# Editing a nanobody against a Plesiomonas lectin domain protein

The target was the ricin B lectin domain-containing protein from Plesiomonas shigelloides.

Target sequence: MDIIQSEKEDVTACGNITAPMVAETYMIKNCQTGGVLADSHGKLVVYIGAEYPDQRWAFIQNDSGMKIVNIHNCRCIADSHGTPVVYSGENYADQYWIMEPTAKAGIFKFKNCENNTYLMADNNKACVDAGAEKPSMLWRVSLV

Starting nanobody, numbered sequentially along the chain: EVQLVESGGGLVQAGGSLRLSCVASGITSPFPLMAWYRQPPGNERDWVATIIGSSIIYADSVKGRFTVSRDNAKNTLYLQMNSLEPEDTATYYCWDLKFNIWGQGTLVTVSS

Here is the predicted structure of the unmutated complex.
């Protein structure tokens, strides 16, 4: 990793940072459940409870789209064949998302660029669906 | 204090063009995510376009006719509106995610 400097795609908060600069970080809260996206020990969950560092995310843009990267552990969200996961390693197309605005400012849908599925919550579980919009597909994005 | 101020609205004939500006003041760095919304008279606010870093996403109703750009040196977000139609008549607002603030709006009226 340290020899290969990716172009604009490197995650400055988790990558090879030459200065103490932190990319802006966000909490991503489900509008239906009130839970926040978290990387709980390598599992993507929608957590209701106390604040922890694994609940903070950065949005990293490149020509292929946008990655959603956990600032605490540098894993990104991917839709692995219909199952949302957190992943570190090789760059795959299922790791890219479109942050789709809604009529309510600050509330977004996240559409997977490869699978055309939307990130949603089912209680404390993260899941995806390609069907019509559901309330659990709506996420409030807040700066932390 | 952080403020957003829109300008460039006015009356234009159908098929015409306008360029809106949104100037951000009181900031120390450009906002990573900003958007244009519009509120047609008597209707709910509609999403127009969002800029995230260097990526721009447009509502289907304006794709190919509207273009967003940004001048970070001037802290200004632009909306270039071409091929305007009467249904584009609205008060246009800019919005930023970081402080969750809106400008006061600028009225665009497209006459037939």
């Amino acid at each position: 990793m340290d020899i290969i400097q990716s172009e604009k795609e490197d995650v400055t908060a988790c990558g090879n940072i030459t200065a103490p600069m932190v990319a802006e970080t966000y909490m991503i809260k489900n509008c239906q459940t009130g839970g926040v996206l978290a990387d709980s020990h390598g599992k993507l969950v929608v957590y209701i409870g106390a604040e922890y560092p694994d609940q903070r995310w950065a949005f990293i843009q490149n020509d292929s789209g946008m990655k959603i990267v956990n600032i605490h552990n540098c894993r990104c969200i991917a839709d692995s064949h219909g199952t949302p996961v957190v992943y570190s390693g090789e760059n795959y197309a299922d790791q890219y998302w479109i942050m789709e605005p809604t009529a309510k400012a600050g509330i977004f849908k996240f559409k997977n660029c490869e699978n055309n599925t939307y990130l949603m919550a089912d209680n404390n579980k993260a899941c995806v669906d390609a069907g019509a919009e559901k309330p659990s597909m709506l996420w409030r994005v807040s700066l932390v | 204090e952080v403020q957003l101020v829109e300008s460039g609205g006015g009356l234009v004939q159908a098929g015409g063009s306008l360029r809106l500006s949104c100037v951000a003041s009181g900031i120390t760095s450009p906002f990573p995510l900003m958007a244009w919304y519009r509120q047609p008279p008597g209707n709910e606010r509609d999403w127009v376009a969002t800029i995230i870093g260097s990526s721009i996403i447009y509502a289907d109703s304006v794709k190919g006719r509207f273009t967003v750009s940004r001048d970070n040196a001037k802290n200004t977000l632009y909306l270039q509106m071409n091929s305007l139609e009467p249904e584009d008549t609205a008060t246009y607002y800019c919005w930023d995610l970081k402080f969750n603030i809106w400008g006061q709006g600028t009225l665009v009226t497209v006459s037939s």

All structures here were modeled, so every effect on binding is a prediction, not a measurement.

## Tyrosine at 33, isoleucine at 97

With tyrosine in place of Leu33 and isoleucine in place of Leu97, the nanobody's predicted affinity fell sharply. In the starting template, Leu33 in CDR1 lay against the target's Phe108, and Leu97 in CDR3 against its Tyr26 and Val141. The mutant could not be placed reliably, perhaps because these hydrophobic contacts depended on side-chain shape.

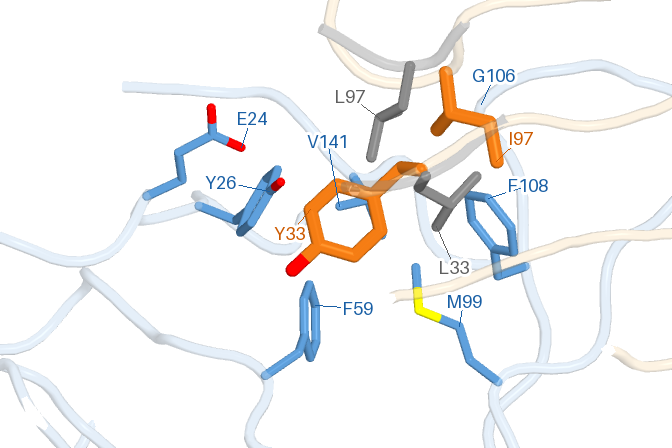
Tyr33 and Ile97 overlaid on the template's pose near target Tyr26, Phe108 and Val141, with old side chains gray, new ones orange and target residues blue. The close-ups each come from a single predicted structure, whose polar contacts are dashed; the text goes by what most predictions agree on, which may be fewer bonds.

## Tyrosine at 32 and 95

Tyrosine in place of both Pro32 and Trp95 had a strongly negative predicted effect. Pro32 in CDR1 had touched target Glu24, while Trp95 in CDR3 had covered target Ala105 and Gly106, small residues that let a broad ring lie close. No dependable binding geometry emerged.

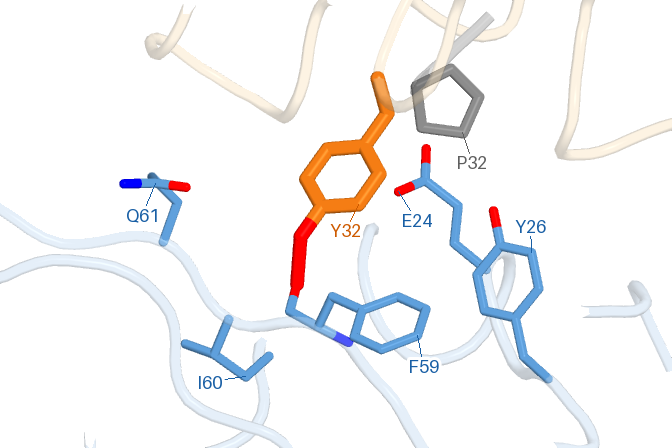
Tyrosine in place of Pro32, near target Glu24, Tyr26 and Phe59.

## Valine at 57, isoleucine at 95

The mutant with valine in place of Ile57 and isoleucine in place of Trp95 badly underperformed in silico. Its position on the target was uncertain. Smaller side chains may have given less cover to target Pro101, which Ile57 in CDR2 had contacted, and to the surface beneath Trp95.

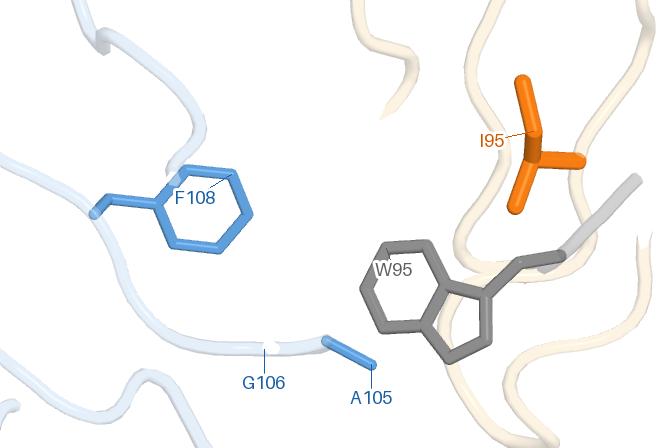
Isoleucine in place of Trp95, beside target Ala105, Gly106 and Phe108.

## Arginine at 50, glutamate at 98

Predicted affinity fell steeply with arginine in place of Thr50 and glutamate in place of Lys98. Thr50 in CDR2 had rested on target Pro101, and Lys98 in CDR3 on target Leu143. Either new charge could have been unwelcome, but the modeled complex was too uncertain to tell.

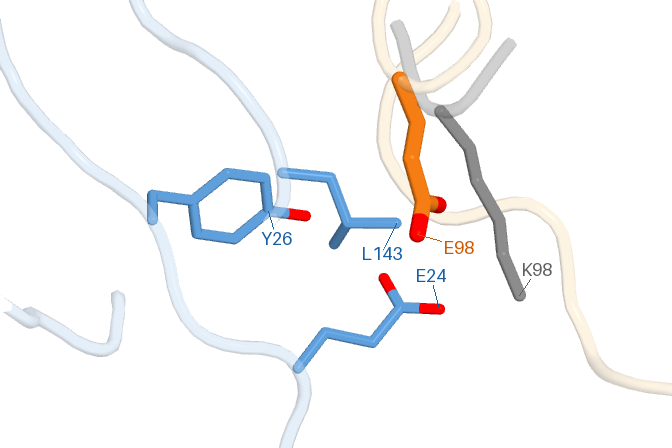
Glu98 overlaid on the template's pose, near target Glu24, Tyr26 and Leu143.

## Valine at 33, asparagine at 52

The predicted effect of valine in place of Leu33 and asparagine in place of Ile52 was negative. The original residues had met target Phe108 and Met99, respectively. The mutant found no convincing pose; a polar amide in CDR2 may have been a poor partner for methionine.

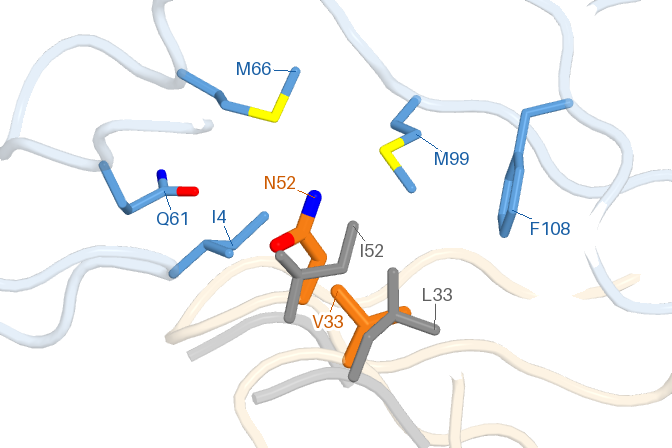
Val33 and Asn52, with target Gln61, Met99 and Phe108.

## Isoleucine at 32, valine at 97

Isoleucine in place of Pro32 and valine in place of Leu97 brought a large fall in predicted affinity. The new contacts were unresolved, though the shorter valine might not have reached target Tyr26 and Val141 as leucine had.

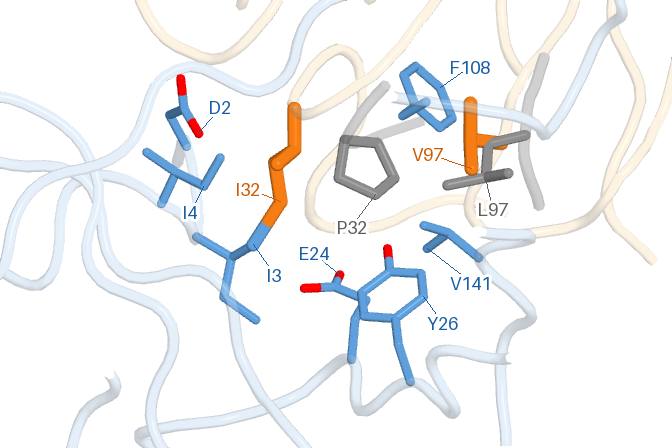
Ile32 and Val97, near target Glu24, Tyr26 and Val141.

## Leucine at 95 and 98

With leucine in place of both Trp95 and Lys98, the mutant greatly underperformed in silico. The edits removed the ring over target Ala105 and Gly106 and the long side chain beside target Leu143, leaving no trustworthy pose.

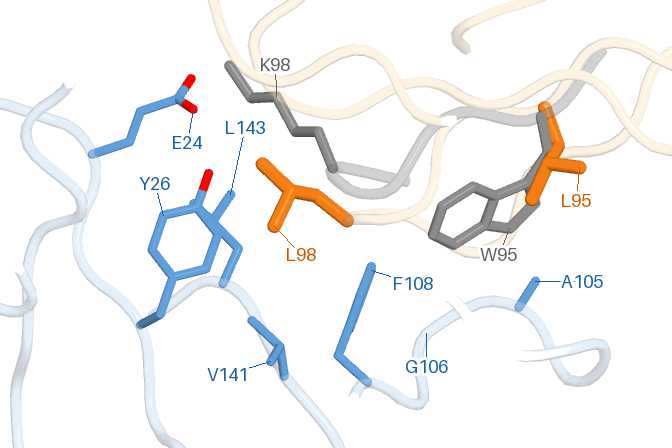
Leu95 and Leu98 on the template's pose, near target Ala105, Gly106 and Leu143.

## Leucine at 31, tyrosine at 54

With leucine in place of Phe31 and tyrosine in place of Ser54, predicted affinity rose. Position 31 in CDR1 had no lasting target contact before or after. Tyr54 in CDR2 gained only a glancing touch on target Gln61, and Pro32 lost target Glu24, so the contacts did not explain the gain. This mutant became the template.

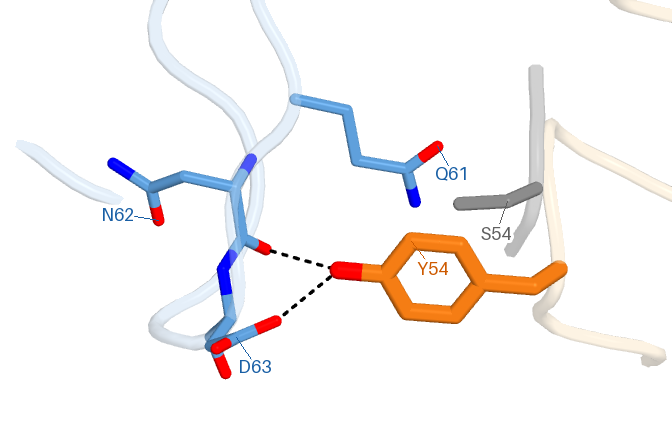
Tyrosine in place of Ser54, beside target Gln61, Asn62 and Asp63.

## Serine at 54, threonine at 55

Serine in place of Tyr54 and threonine in place of Ser55 left predicted affinity about level. Both CDR2 positions grazed target Gln61 before and after, while Ile52 lost contact with target Met99. The tyrosine seemed dispensable here, but the template was kept.

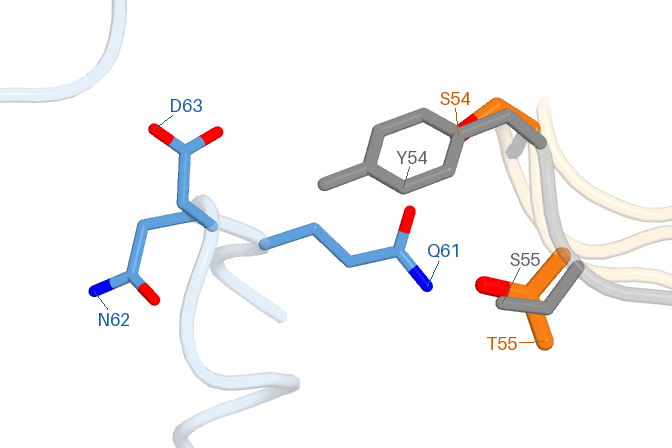
Ser54 and Thr55, beside target Gln61, Asn62 and Asp63.

## Glycine at 29, valine at 33

The mutant with glycine in place of Ser29 and valine in place of Leu33 far outperformed the template in silico. Position 29 had no persistent contact either way. Leu33 had pressed against target Met99 and Phe108, whereas valine only brushed Phe108. Reduced contact was no obvious explanation, though a more flexible, less bulky CDR1 may have settled more easily. Both edits were carried forward.

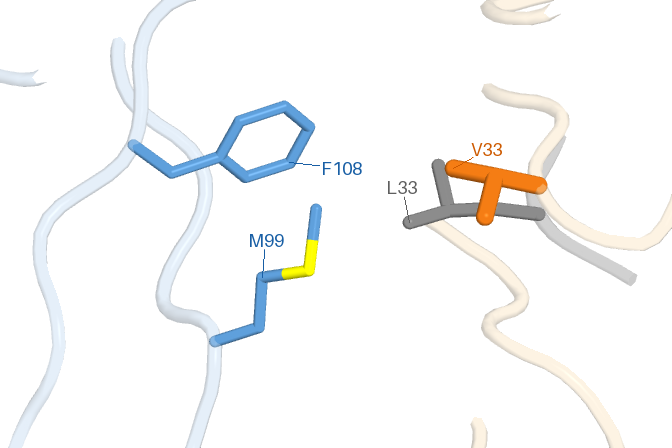
Valine in place of Leu33, with target Met99 and Phe108.

## Leucine at 95 and 98 on the new template

Leucine in place of both Trp95 and Lys98 again had a strongly negative predicted effect. Trp95 had still covered target Ala105 and Gly106, and Lys98 had by now formed a salt bridge with target Glu24, which leucine cannot make. The mutant's placement was again unreliable.

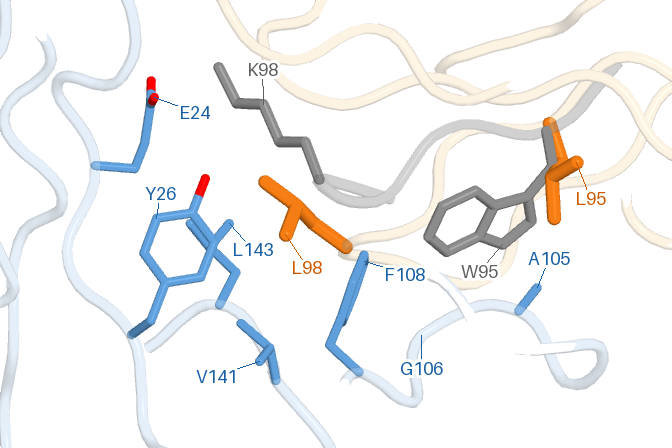
Leu95 and Leu98 on the template's pose, near target Glu24, Ala105 and Gly106.

## Phenylalanine at 32 and 50

Phenylalanine in place of both Pro32 and Thr50 had a positive predicted effect. Position 32 traded target Met21 and Val22 for Phe59, while position 50 kept target Pro101 and added Phe108. The pose shifted, bringing framework Asp46 onto target Ala103 and Trp95 onto target Phe108. Packing between aromatic rings plausibly helped, and both edits entered the template.

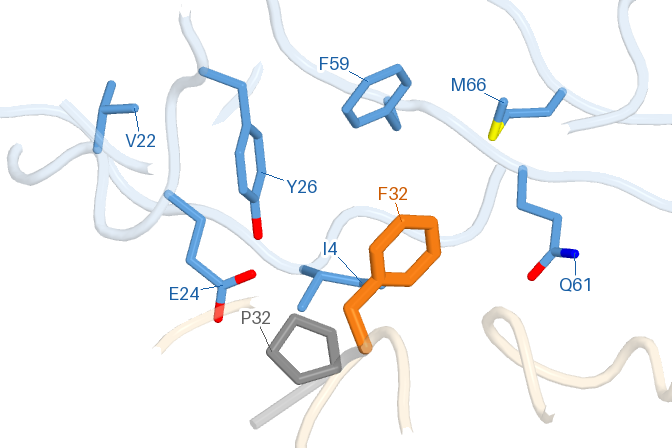
Phenylalanine in place of Pro32, near target Val22, Tyr26 and Phe59.

## Tyrosine at 57, arginine at 97

Tyrosine in place of Ile57 and arginine in place of Leu97 sent predicted affinity far down. No clear pose emerged. Extra bulk at target Pro101, or a charge against target Tyr26 and Val141, may have disrupted packing.

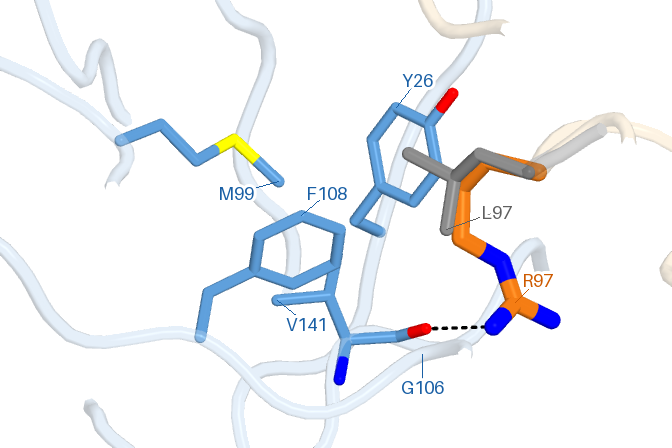
Arginine in place of Leu97, near target Tyr26, Phe108 and Val141.

## Asparagine at 97, arginine at 98

With asparagine in place of Leu97 and arginine in place of Lys98, the mutant underperformed in silico by a wide margin. Arg98 preserved the salt bridge to target Glu24 and the contact with target Leu143. Asn97 exchanged packing on target Tyr26 and Val141 for a hydrogen bond to Val141's backbone, and Trp95 lost target Phe108. Lost hydrophobic contact seemed the likelier cause.

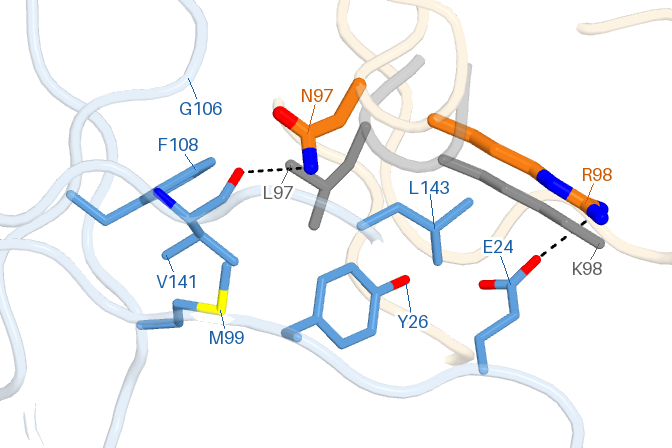
Asn97 and Arg98, with target Glu24, Tyr26, Val141 and Leu143.

## Glycine at 55, phenylalanine at 97

Glycine in place of Ser55 and phenylalanine in place of Leu97 made predicted affinity fall sharply. Phe97 kept leucine's partners and added target Gly106 and Phe108. However, position 55 lost its hydrogen bond to target Gln61, framework Tyr37 lost its bond to the backbone of target Ala105, and Lys98 left target Leu143. The larger ring may have displaced its neighbors.

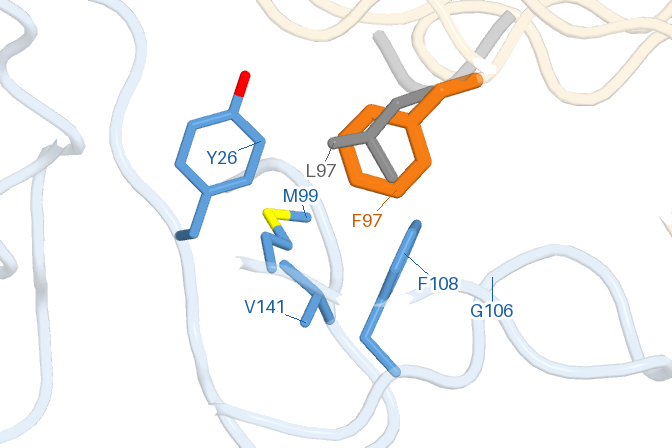
Phenylalanine in place of Leu97, among target Tyr26, Gly106, Phe108 and Val141.

## Valine at 53, serine at 54

Valine in place of Gly53 and serine in place of Tyr54 had a roughly neutral predicted effect. Val53 nestled against target Ile4 and Gln61, where glycine had only skimmed Gln61, and CDR1 gained contacts with target Asp2, Tyr26 and Met99. Positions 52 and 54 lost their hydrogen bonds to target Gln61, and CDR3 lost some packing. These changes may have canceled out, and the template stayed.

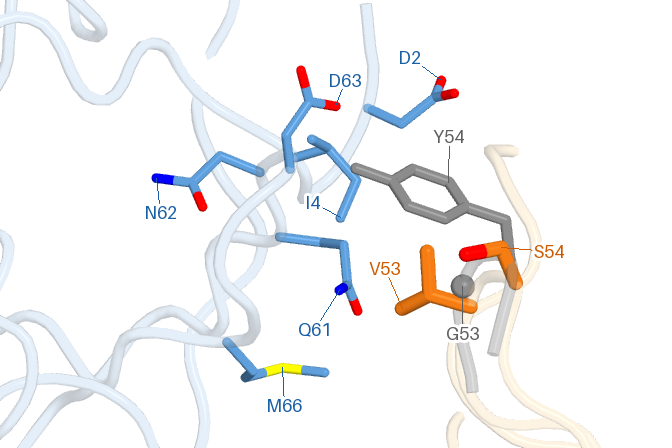
Val53 and Ser54, near target Ile4, Gln61 and Asn62.

## The resulting nanobody

The best design carried Gly29, Leu31, Phe32, Val33, Phe50 and Tyr54. It far outperformed the start in silico, with a confidently modeled interface.

Final sequence: EVQLVESGGGLVQAGGSLRLSCVASGITGPLFVMAWYRQPPGNERDWVAFIIGYSIIYADSVKGRFTVSRDNAKNTLYLQMNSLEPEDTATYYCWDLKFNIWGQGTLVTVSS

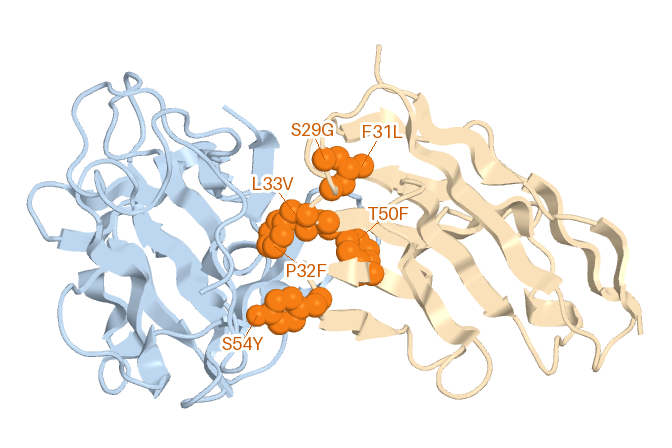
The whole complex, with the target pale blue, the nanobody pale orange and edited side chains as orange spheres.

## What this target wants

The predictions favored keeping CDR3 intact: a broad tryptophan at 95 over target Ala105, Gly106 and Phe108, leucine at 97 against target Tyr26 and Val141, and lysine at 98 paired with target Glu24.

They also favored aromatic rings at 32 and 50, facing target Phe59, Pro101 and Phe108, and the small Gly29 and Val33 together. The binder's hydrophobic Trp47, Ile52 and Ile57 covered target Met99 and Pro101, while Tyr37 hydrogen-bonded to the adjoining loop's backbone. CDR2 bonded to target Gln61, although position 54 tolerated serine.

The predictions argued against smaller side chains at 95, polar or differently shaped ones at 97, and removing or reversing the charge at 98. Because every mutant carried paired edits, these single-position preferences remain inferences.